The starting design is a 117-residue nanobody, modelled with its three CDR loops against the helices of a bacteriocin immunity protein from Enterococcus.

Target sequence: MSESKFVIMMNQLSVAYSDEKVAQMPKIKEMIFNAAQELEKTENTKLVGTKLCHAITLSYLETKQPFPEAVINLYYQLKHDAEIYQGIAMSTMLLPLWF

Starting nanobody: QVQLVESGGGLVQPGGSLRLSCAASRSSARFFYMGWYRQAPGKERESVASHFLGGATTYADSVKGRFTISRDNAKNTVYLQMNSLKPEDTAVYYCTTLELRTGEYSWGQGTQVTVSS

In silico complex, binder last:
């Protein structure tokens, strides 16, 4: 059975991973790839999206470095599922100002 | 461990076409991406094209519109259709993969593509 949400999220992860600027950022590449592995194992798009959004937020707060547009796009794509799954994410206001 | 078998290289005149194939030895492996790199004499290896599990594809700017990557998941095989070939496309082309479950990268031995009058 092909889940449209599974395929959509796997494509979103693939697009972000393939970005030229992300290719120069090993920790971000690893974070995205780990999410792809968990998605394959669990097929739980809401949980994976929530965990990855949280990881992106923590990485930004820890490093304060600008993220590539591809990571910003990924974050907002995942944010809808994270907000539906766990309600409104507390750190959404910080990421738009710092990308 | 995954072995990659490349084929389809050769000598072709400018404007010609070639189709590269790369088959993975283990049919049960699931790859996050399968793709192609190339290395011309005296140059660093560069990414040419990749095909991701979700269907996304990437291309180097120098090959967009001329090269098309495609993938047969049932055969764990990736293809690179190269049209309108130019002398600067001359290189050894390497197949590369990233296996999703293991995180292992694999590389083929390479196949020579020569575009010359």
């Amino acid at each position: 059975m092909s889940e449209s949400k599974f395929v959509i999220m796997m494509n979103q992860l693939s697009v972000a991973y393939s970005d030229e600027k992300v290719a120069q950022m090993p920790k971000i590449k690893e974070m995205i790839f780990n999410a792809a592995q968990e998605l394959e194992k669990t097929e739980n798009t809401k949980l994976v999206g929530t965990k990855l959004c949280h990881a992106i937020t923590l990485s930004y707060l820890e490093t304060k470095q600008p993220f590539p547009e591809a990571v910003i796009n990924l974050y907002y794509q995942l944010k809808h599922d994270a907000e539906i799954y766990q309600g409104i994410a507390m750190s959404t206001m910080l990421l738009p100002l710092w990308f | 461990q995954v072995q990659l078998v490349e084929s389809g290289g050769g000598l072709v005149q400018p404007g010609g076409s070639l189709r590269l194939s790369c088959a993975a030895s283990r049919s049960s492996a699931r790859f996050f991406y399968m793709g192609w790199y190339r290395q011309a004499p005296g140059k660093e290896r560069e990414s040419v094209a990749s095909h991701f599990l979700g269907g996304a594809t990437t291309y180097a700017d120098s090959v967009k519109g001329r090269f098309t990557i495609s993938r047969d998941n049932a055969k764990n095989t990736v293809y690179l259709q190269m049209n309108s070939l130019k002398p600067e496309d001359t290189a050894v082309y390497y197949c590369t993969t990233l296996e999703l479950r293991t995180g292992e990268y694999s590389w083929g031995q390479g196949t020579q593509v020569t575009v010359s009058s």

All structures and binding outcomes here come from computation, not measurement. Residues are numbered sequentially along each chain, without an antibody numbering scheme.

In the binder's CDR1, Phe32 lies against target Met10, Ser14, Tyr17, Phe33 and Ala36, while Arg30 forms a salt bridge with target Glu40. In CDR2, Phe52 covers target Ser14 and Ser18, and Leu53 meets target Met10. In CDR3, Leu98 rests on target Tyr17 and Phe33, and Leu100 on target Phe33, Ala36, Gln37 and Glu40. Binder Leu100 and Arg101 make backbone hydrogen bonds with target Gln37, and binder Tyr105 hydrogen-bonds to target Tyr17.

Each mutant is built on and compared with the best design so far, called the reference.

## Mutant 1: L98K

Introducing L98K is predicted to lower binding to the target. Binder Leu98 lies against the rings of target Tyr17 and Phe33, where a charged lysine would probably be costly to bury. The mutant has no reliable modelled pose to confirm this, and the starting design remains the reference.

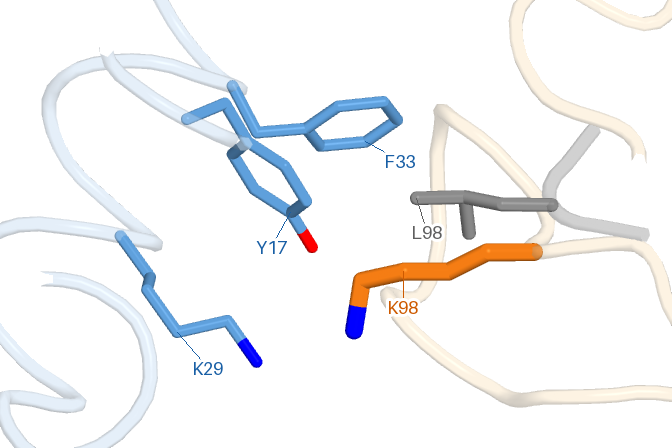
L98K laid onto the earlier design's pose, with the old side chain in gray, the new one in orange, and target Tyr17, Lys29 and Phe33 in blue. Only one of the repeated predictions is pictured each time, with dashes for its possible hydrogen bonds; the discussion ignores those that don't recur across predictions.

## Mutant 2: L98V

In this binder, L98V greatly reduces predicted binding. Valine is still hydrophobic, but it is shorter and branches next to the backbone, so it may not reach target Tyr17 and Phe33. Its placement is uncertain, but the two mutants suggest that both shape and nonpolar character matter. Leucine stays.

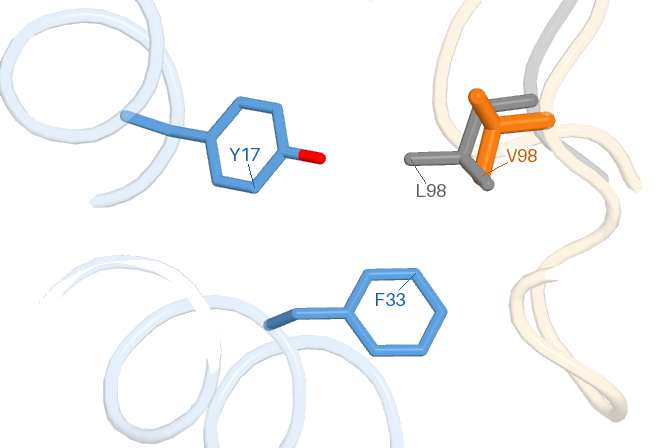
L98V beside target Tyr17 and Phe33.

## Mutant 3: G54A

Once G54A is made, the binder is expected to bind the target more tightly. Gly54 in CDR2 only brushes target Met10, Asn11 and Ser14. Alanine settles against target Val7 and Met10 and makes a backbone hydrogen bond with Asn11. Its methyl group probably fills a small hydrophobic space and may also steady the loop. This mutant becomes the reference.

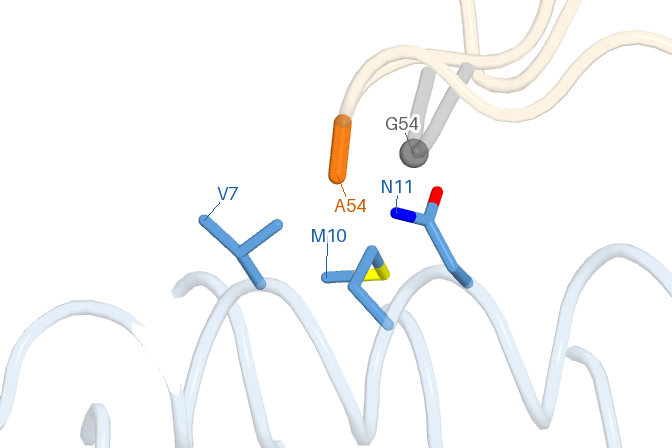
G54A with target Val7, Met10 and Asn11.

## Mutant 4: L53V

Introduce L53V and the prediction is an improvement in binding. In the current reference, binder Leu53 only grazes target Met10, whereas valine sits firmly against it. The backbone hydrogen bond between binder Arg101 and target Gln37, absent from that reference, also returns. The more compact side chain may fit better beside the new alanine, and L53V is carried forward with G54A.

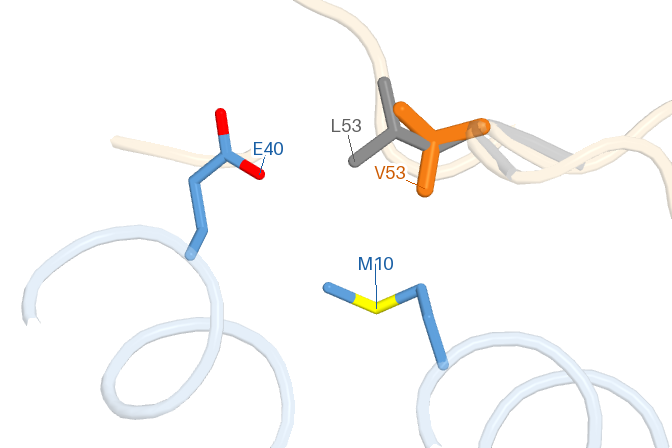
L53V with target Met10 and Glu40.

## Mutant 5: F32L/V53F/T58Y

Introducing F32L/V53F/T58Y is predicted to lower binding sharply. The binder gives up the Phe32 ring that spans target Met10, Ser14, Tyr17, Phe33 and Ala36. It also gains bulky rings where Val53 meets target Met10 and Thr58 meets target Ser18. Lost packing and crowding are both plausible, but no dependable pose emerges and no single change can be blamed. None is kept.

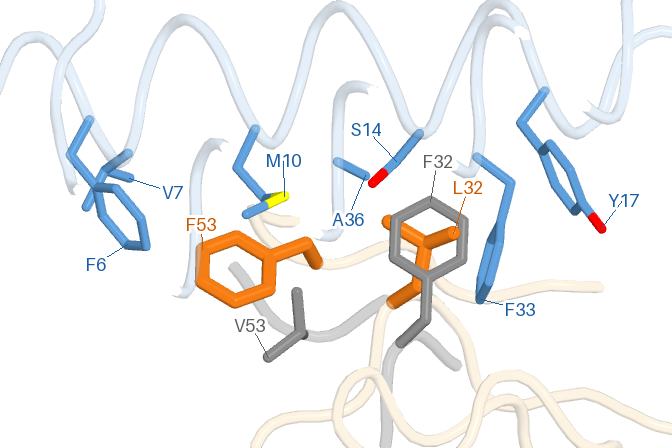
F32L and V53F among target residues including Met10, Ser14, Tyr17 and Phe33.

## Mutant 6: S28N/E99D/Y105E

In this binder, S28N/E99D/Y105E boosts computed binding. Binder position 28 has no lasting contact with the target as either residue, and position 99 only skims target Phe33 before and after. Y105E removes the hydrogen bond to target Tyr17 and puts no stable contact in its place. The contacts do not explain the gain, although that hydrogen bond appears dispensable in this combination. All three changes join the reference.

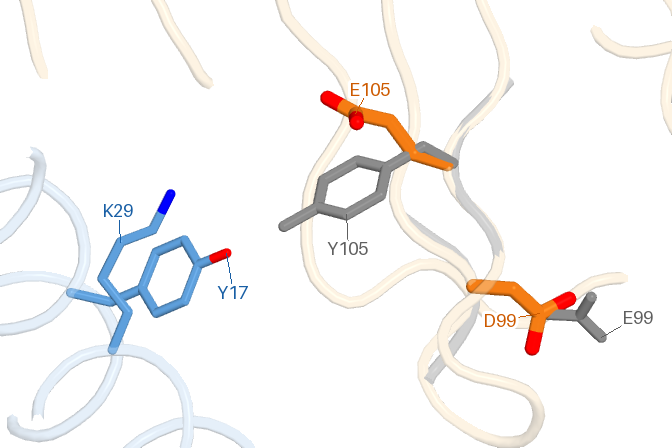
Y105E and E99D with target Tyr17 and Lys29.

## Mutant 7: F52T

Once F52T is made, the binder is predicted to hold the target far more loosely. In the reference, binder Phe52 covers target Ser14, Tyr17 and Ser18. Threonine keeps only Ser14 of these and adds a hydrogen bond to target Asn11. Binder Ala54 and Ala56 lose their backbone hydrogen bonds to that asparagine, and Ala54 leaves target Val7. New packing of binder Phe32 on target Leu13 and of binder Ala54 on target Asn11 apparently cannot compensate, so the change is dropped.

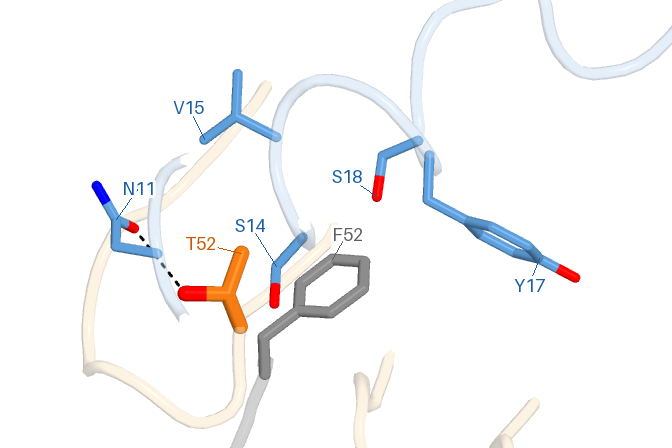
F52T with target Asn11, Ser14, Val15, Tyr17 and Ser18.

## Mutant 8: F52L

Introduce F52L and the result is a steep decline in modelled binding. Leucine reaches target Ser14, Val15 and Ser18 but misses Tyr17. Binder Ala54 now leans on target Asn11 without hydrogen-bonding to it and loses Val7 and Met10, although binder Leu100 gains contact with Met10. Hydrophobicity alone seems insufficient here, and the reference is unchanged.

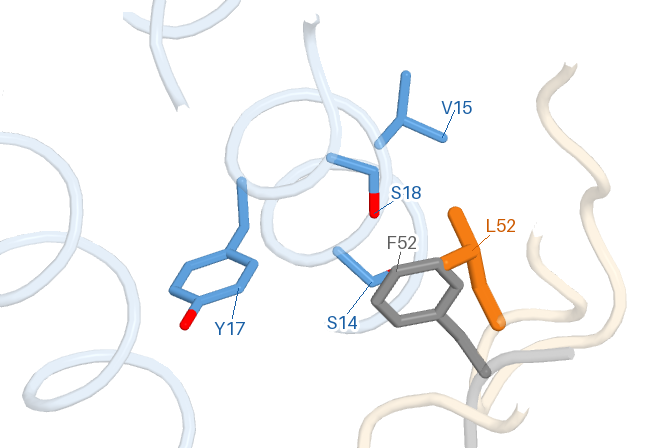
F52L with target Ser14, Val15, Tyr17 and Ser18.

## Mutant 9: A56L

Introducing A56L is expected to lower binding. Binder Ala56 sits against target Asn11 and makes a backbone hydrogen bond with it, whereas leucine contacts target Ser14 and Val15 instead. Binder Ala54 trades its Asn11 hydrogen bond for simple packing and loses target Val7, and binder Thr58 leaves target Ser18. The larger side chain probably displaces CDR2, and alanine is retained.

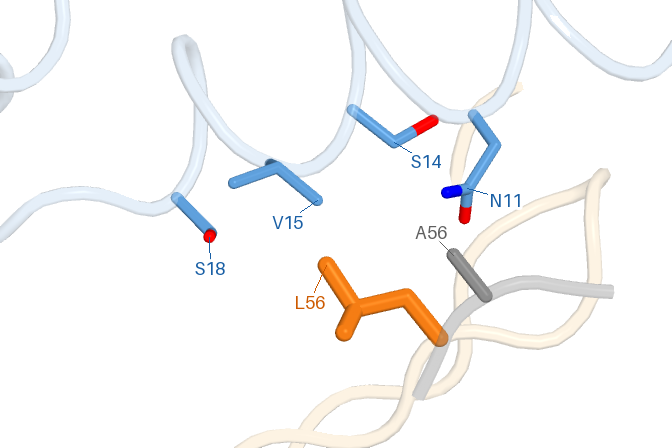
A56L with target Asn11, Ser14, Val15 and Ser18.

## Mutant 10: R30K

In this binder, R30K does not appreciably alter predicted binding. Lysine preserves both the packing and the salt bridge with target Glu40, suggesting that either long, positively charged side chain serves. With no clear gain, the reference keeps Arg30.

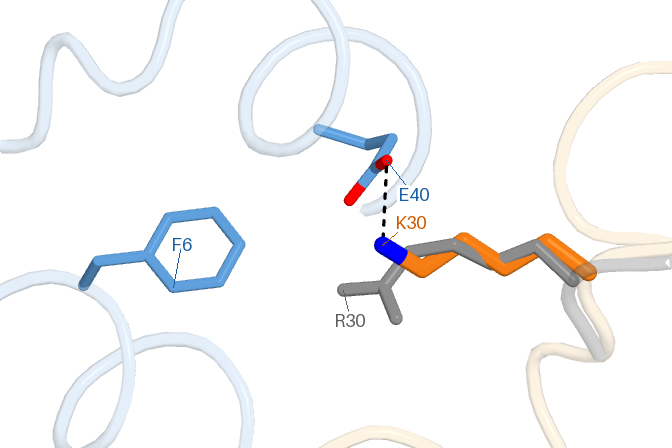
R30K with target Phe6 and Glu40.

## Mutant 11: F52I

Once F52I is made, the binder is computed to bind much more loosely. Its placement is too uncertain for contacts to be read. Like threonine and leucine, isoleucine lacks the broad, flat ring that covers target Ser14, Tyr17 and Ser18 and may help position the rest of CDR2. Binder Phe52 stays.

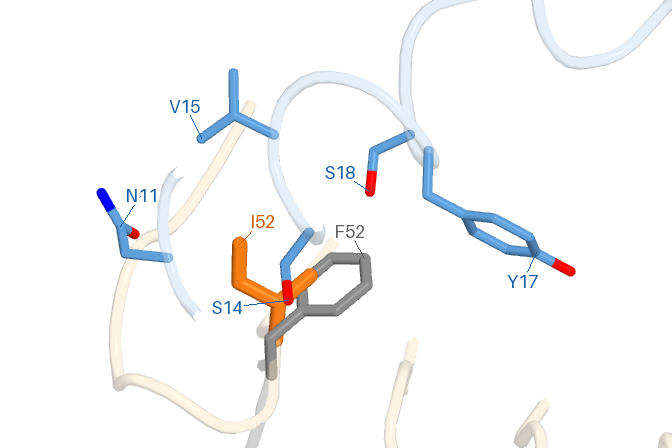
F52I with target Asn11, Ser14, Val15, Tyr17 and Ser18.

## Mutant 12: T58F/L100G/R101Q

Introduce T58F/L100G/R101Q and predicted binding falls a long way. Glycine removes the binder side chain that lies across target Phe33, Ala36, Gln37 and Glu40, and it may loosen the CDR3 backbone that bonds to Gln37. That is a plausible cause, but the pose is unresolved, and a new ring near target Ser18 or the glutamine at binder position 101 could also contribute. The set is discarded.

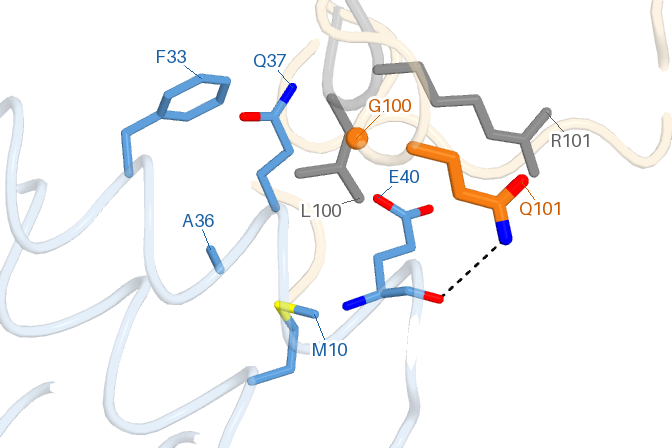
L100G and R101Q with target Met10, Phe33, Ala36, Gln37 and Glu40.

## Mutant 13: T58S

Introducing T58S is predicted to leave binding essentially intact. Binder Thr58 rests against target Ser18, while serine, with one methyl group fewer, hardly reaches it. This contact appears to contribute little, and the reference keeps threonine.

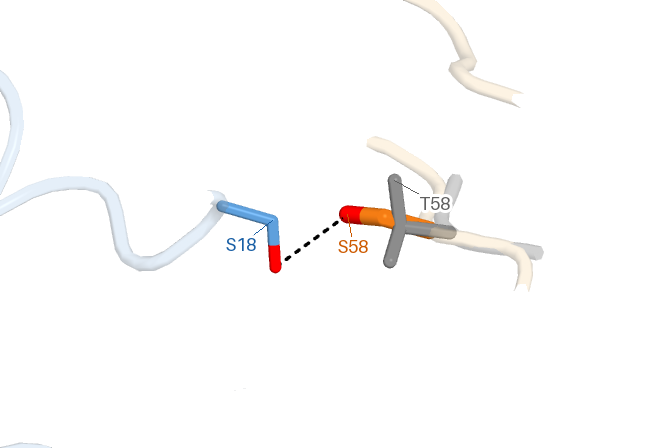
T58S beside target Ser18.

## Mutant 14: F32I

In this binder, F32I strongly reduces expected binding. Binder Phe32 bridges two helical stretches of the target, with Met10, Ser14 and Tyr17 on one side and Phe33 and Ala36 on the other. The smaller, branched isoleucine probably cannot fill that space, though there is no trustworthy pose to show it. Phenylalanine is retained.

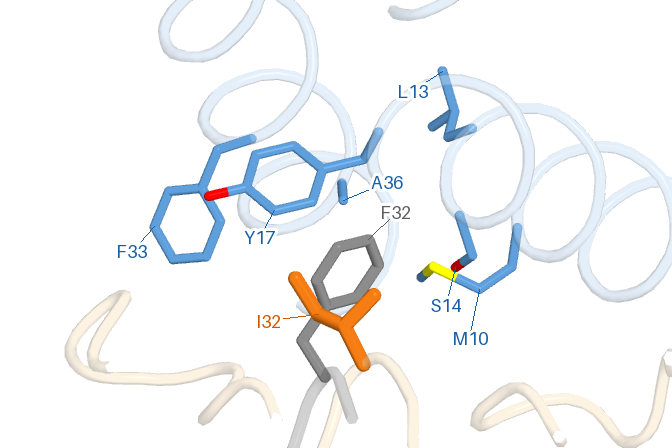
F32I with target Met10, Leu13, Ser14, Tyr17, Phe33 and Ala36.

## Mutant 15: G55Q

Once G55Q is made, the binder is predicted to bind far more loosely. Binder Gly55 makes only glancing contact with target Asn11, and glutamine finds no steady partner. The losses fall on its neighbours: Ala54 and Ala56 both lose their backbone hydrogen bonds to target Asn11, and Ala54 shifts its packing from target Val7 to Asn11. Glycine probably permits a turn that glutamine cannot easily adopt, so it stays.

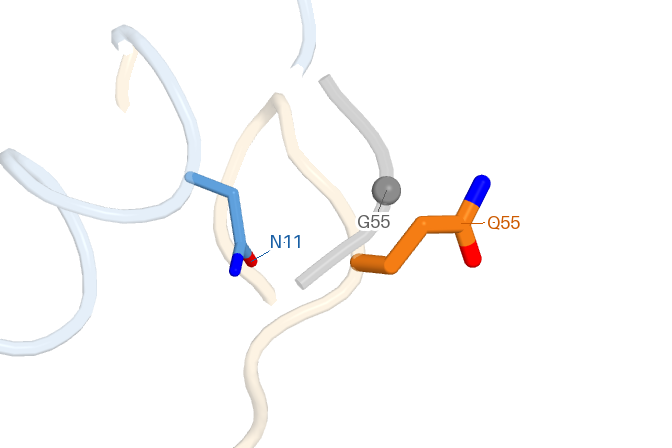
G55Q near target Asn11.

## Mutant 16: R101I

Introduce R101I and there is no real shift in computed binding. Isoleucine makes the same backbone hydrogen bond to target Gln37 as arginine, which probably explains why so different a side chain is tolerated. The reference keeps Arg101.

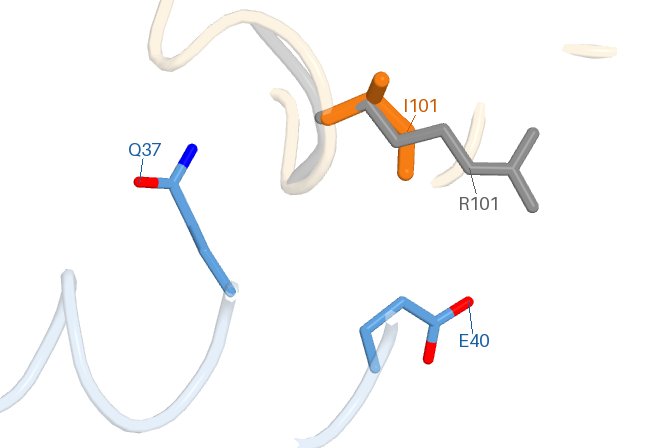
R101I with target Gln37 and Glu40.

## The resulting design

The best design carries S28N/L53V/G54A/E99D/Y105E. It is predicted to bind far better than the starting nanobody, and its interface is modelled with confidence.

Final sequence: QVQLVESGGGLVQPGGSLRLSCAASRSNARFFYMGWYRQAPGKERESVASHFVAGATTYADSVKGRFTISRDNAKNTVYLQMNSLKPEDTAVYYCTTLDLRTGEESWGQGTQVTVSS

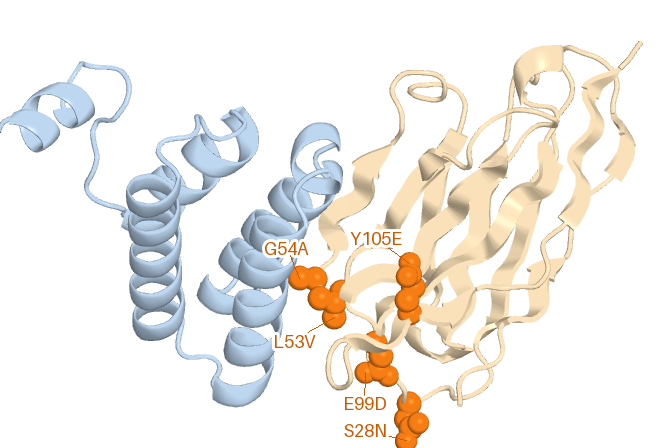
The whole final complex, with the target in pale blue, the binder in pale orange and the side chains that differ from the start as orange spheres.

## What the target asks of a binder

The predictions favor an interface built on two binder rings: Phe32 between target Met10, Tyr17 and Phe33, and Phe52 over target Ser14, Tyr17 and Ser18. Beside them, binder position 98 prefers leucine to lysine or valine against target Phe33. Binder Leu100 also packs broadly there, though its contribution is never isolated.

In CDR2, they favor compact residues: Val53 on target Met10, Ala54 on target Val7 and Met10, and Gly55 between the two alanines that hydrogen-bond to target Asn11. Elsewhere the binder has more freedom. Arginine or lysine at position 30 pairs with target Glu40, position 58 accepts threonine or serine, and position 101 reaches target Gln37 through its backbone as either arginine or isoleucine.

The changes to avoid, on these predictions, are replacing either phenylalanine with a smaller nonaromatic residue, shortening or charging Leu98, and adding bulk at binder positions 55 or 56.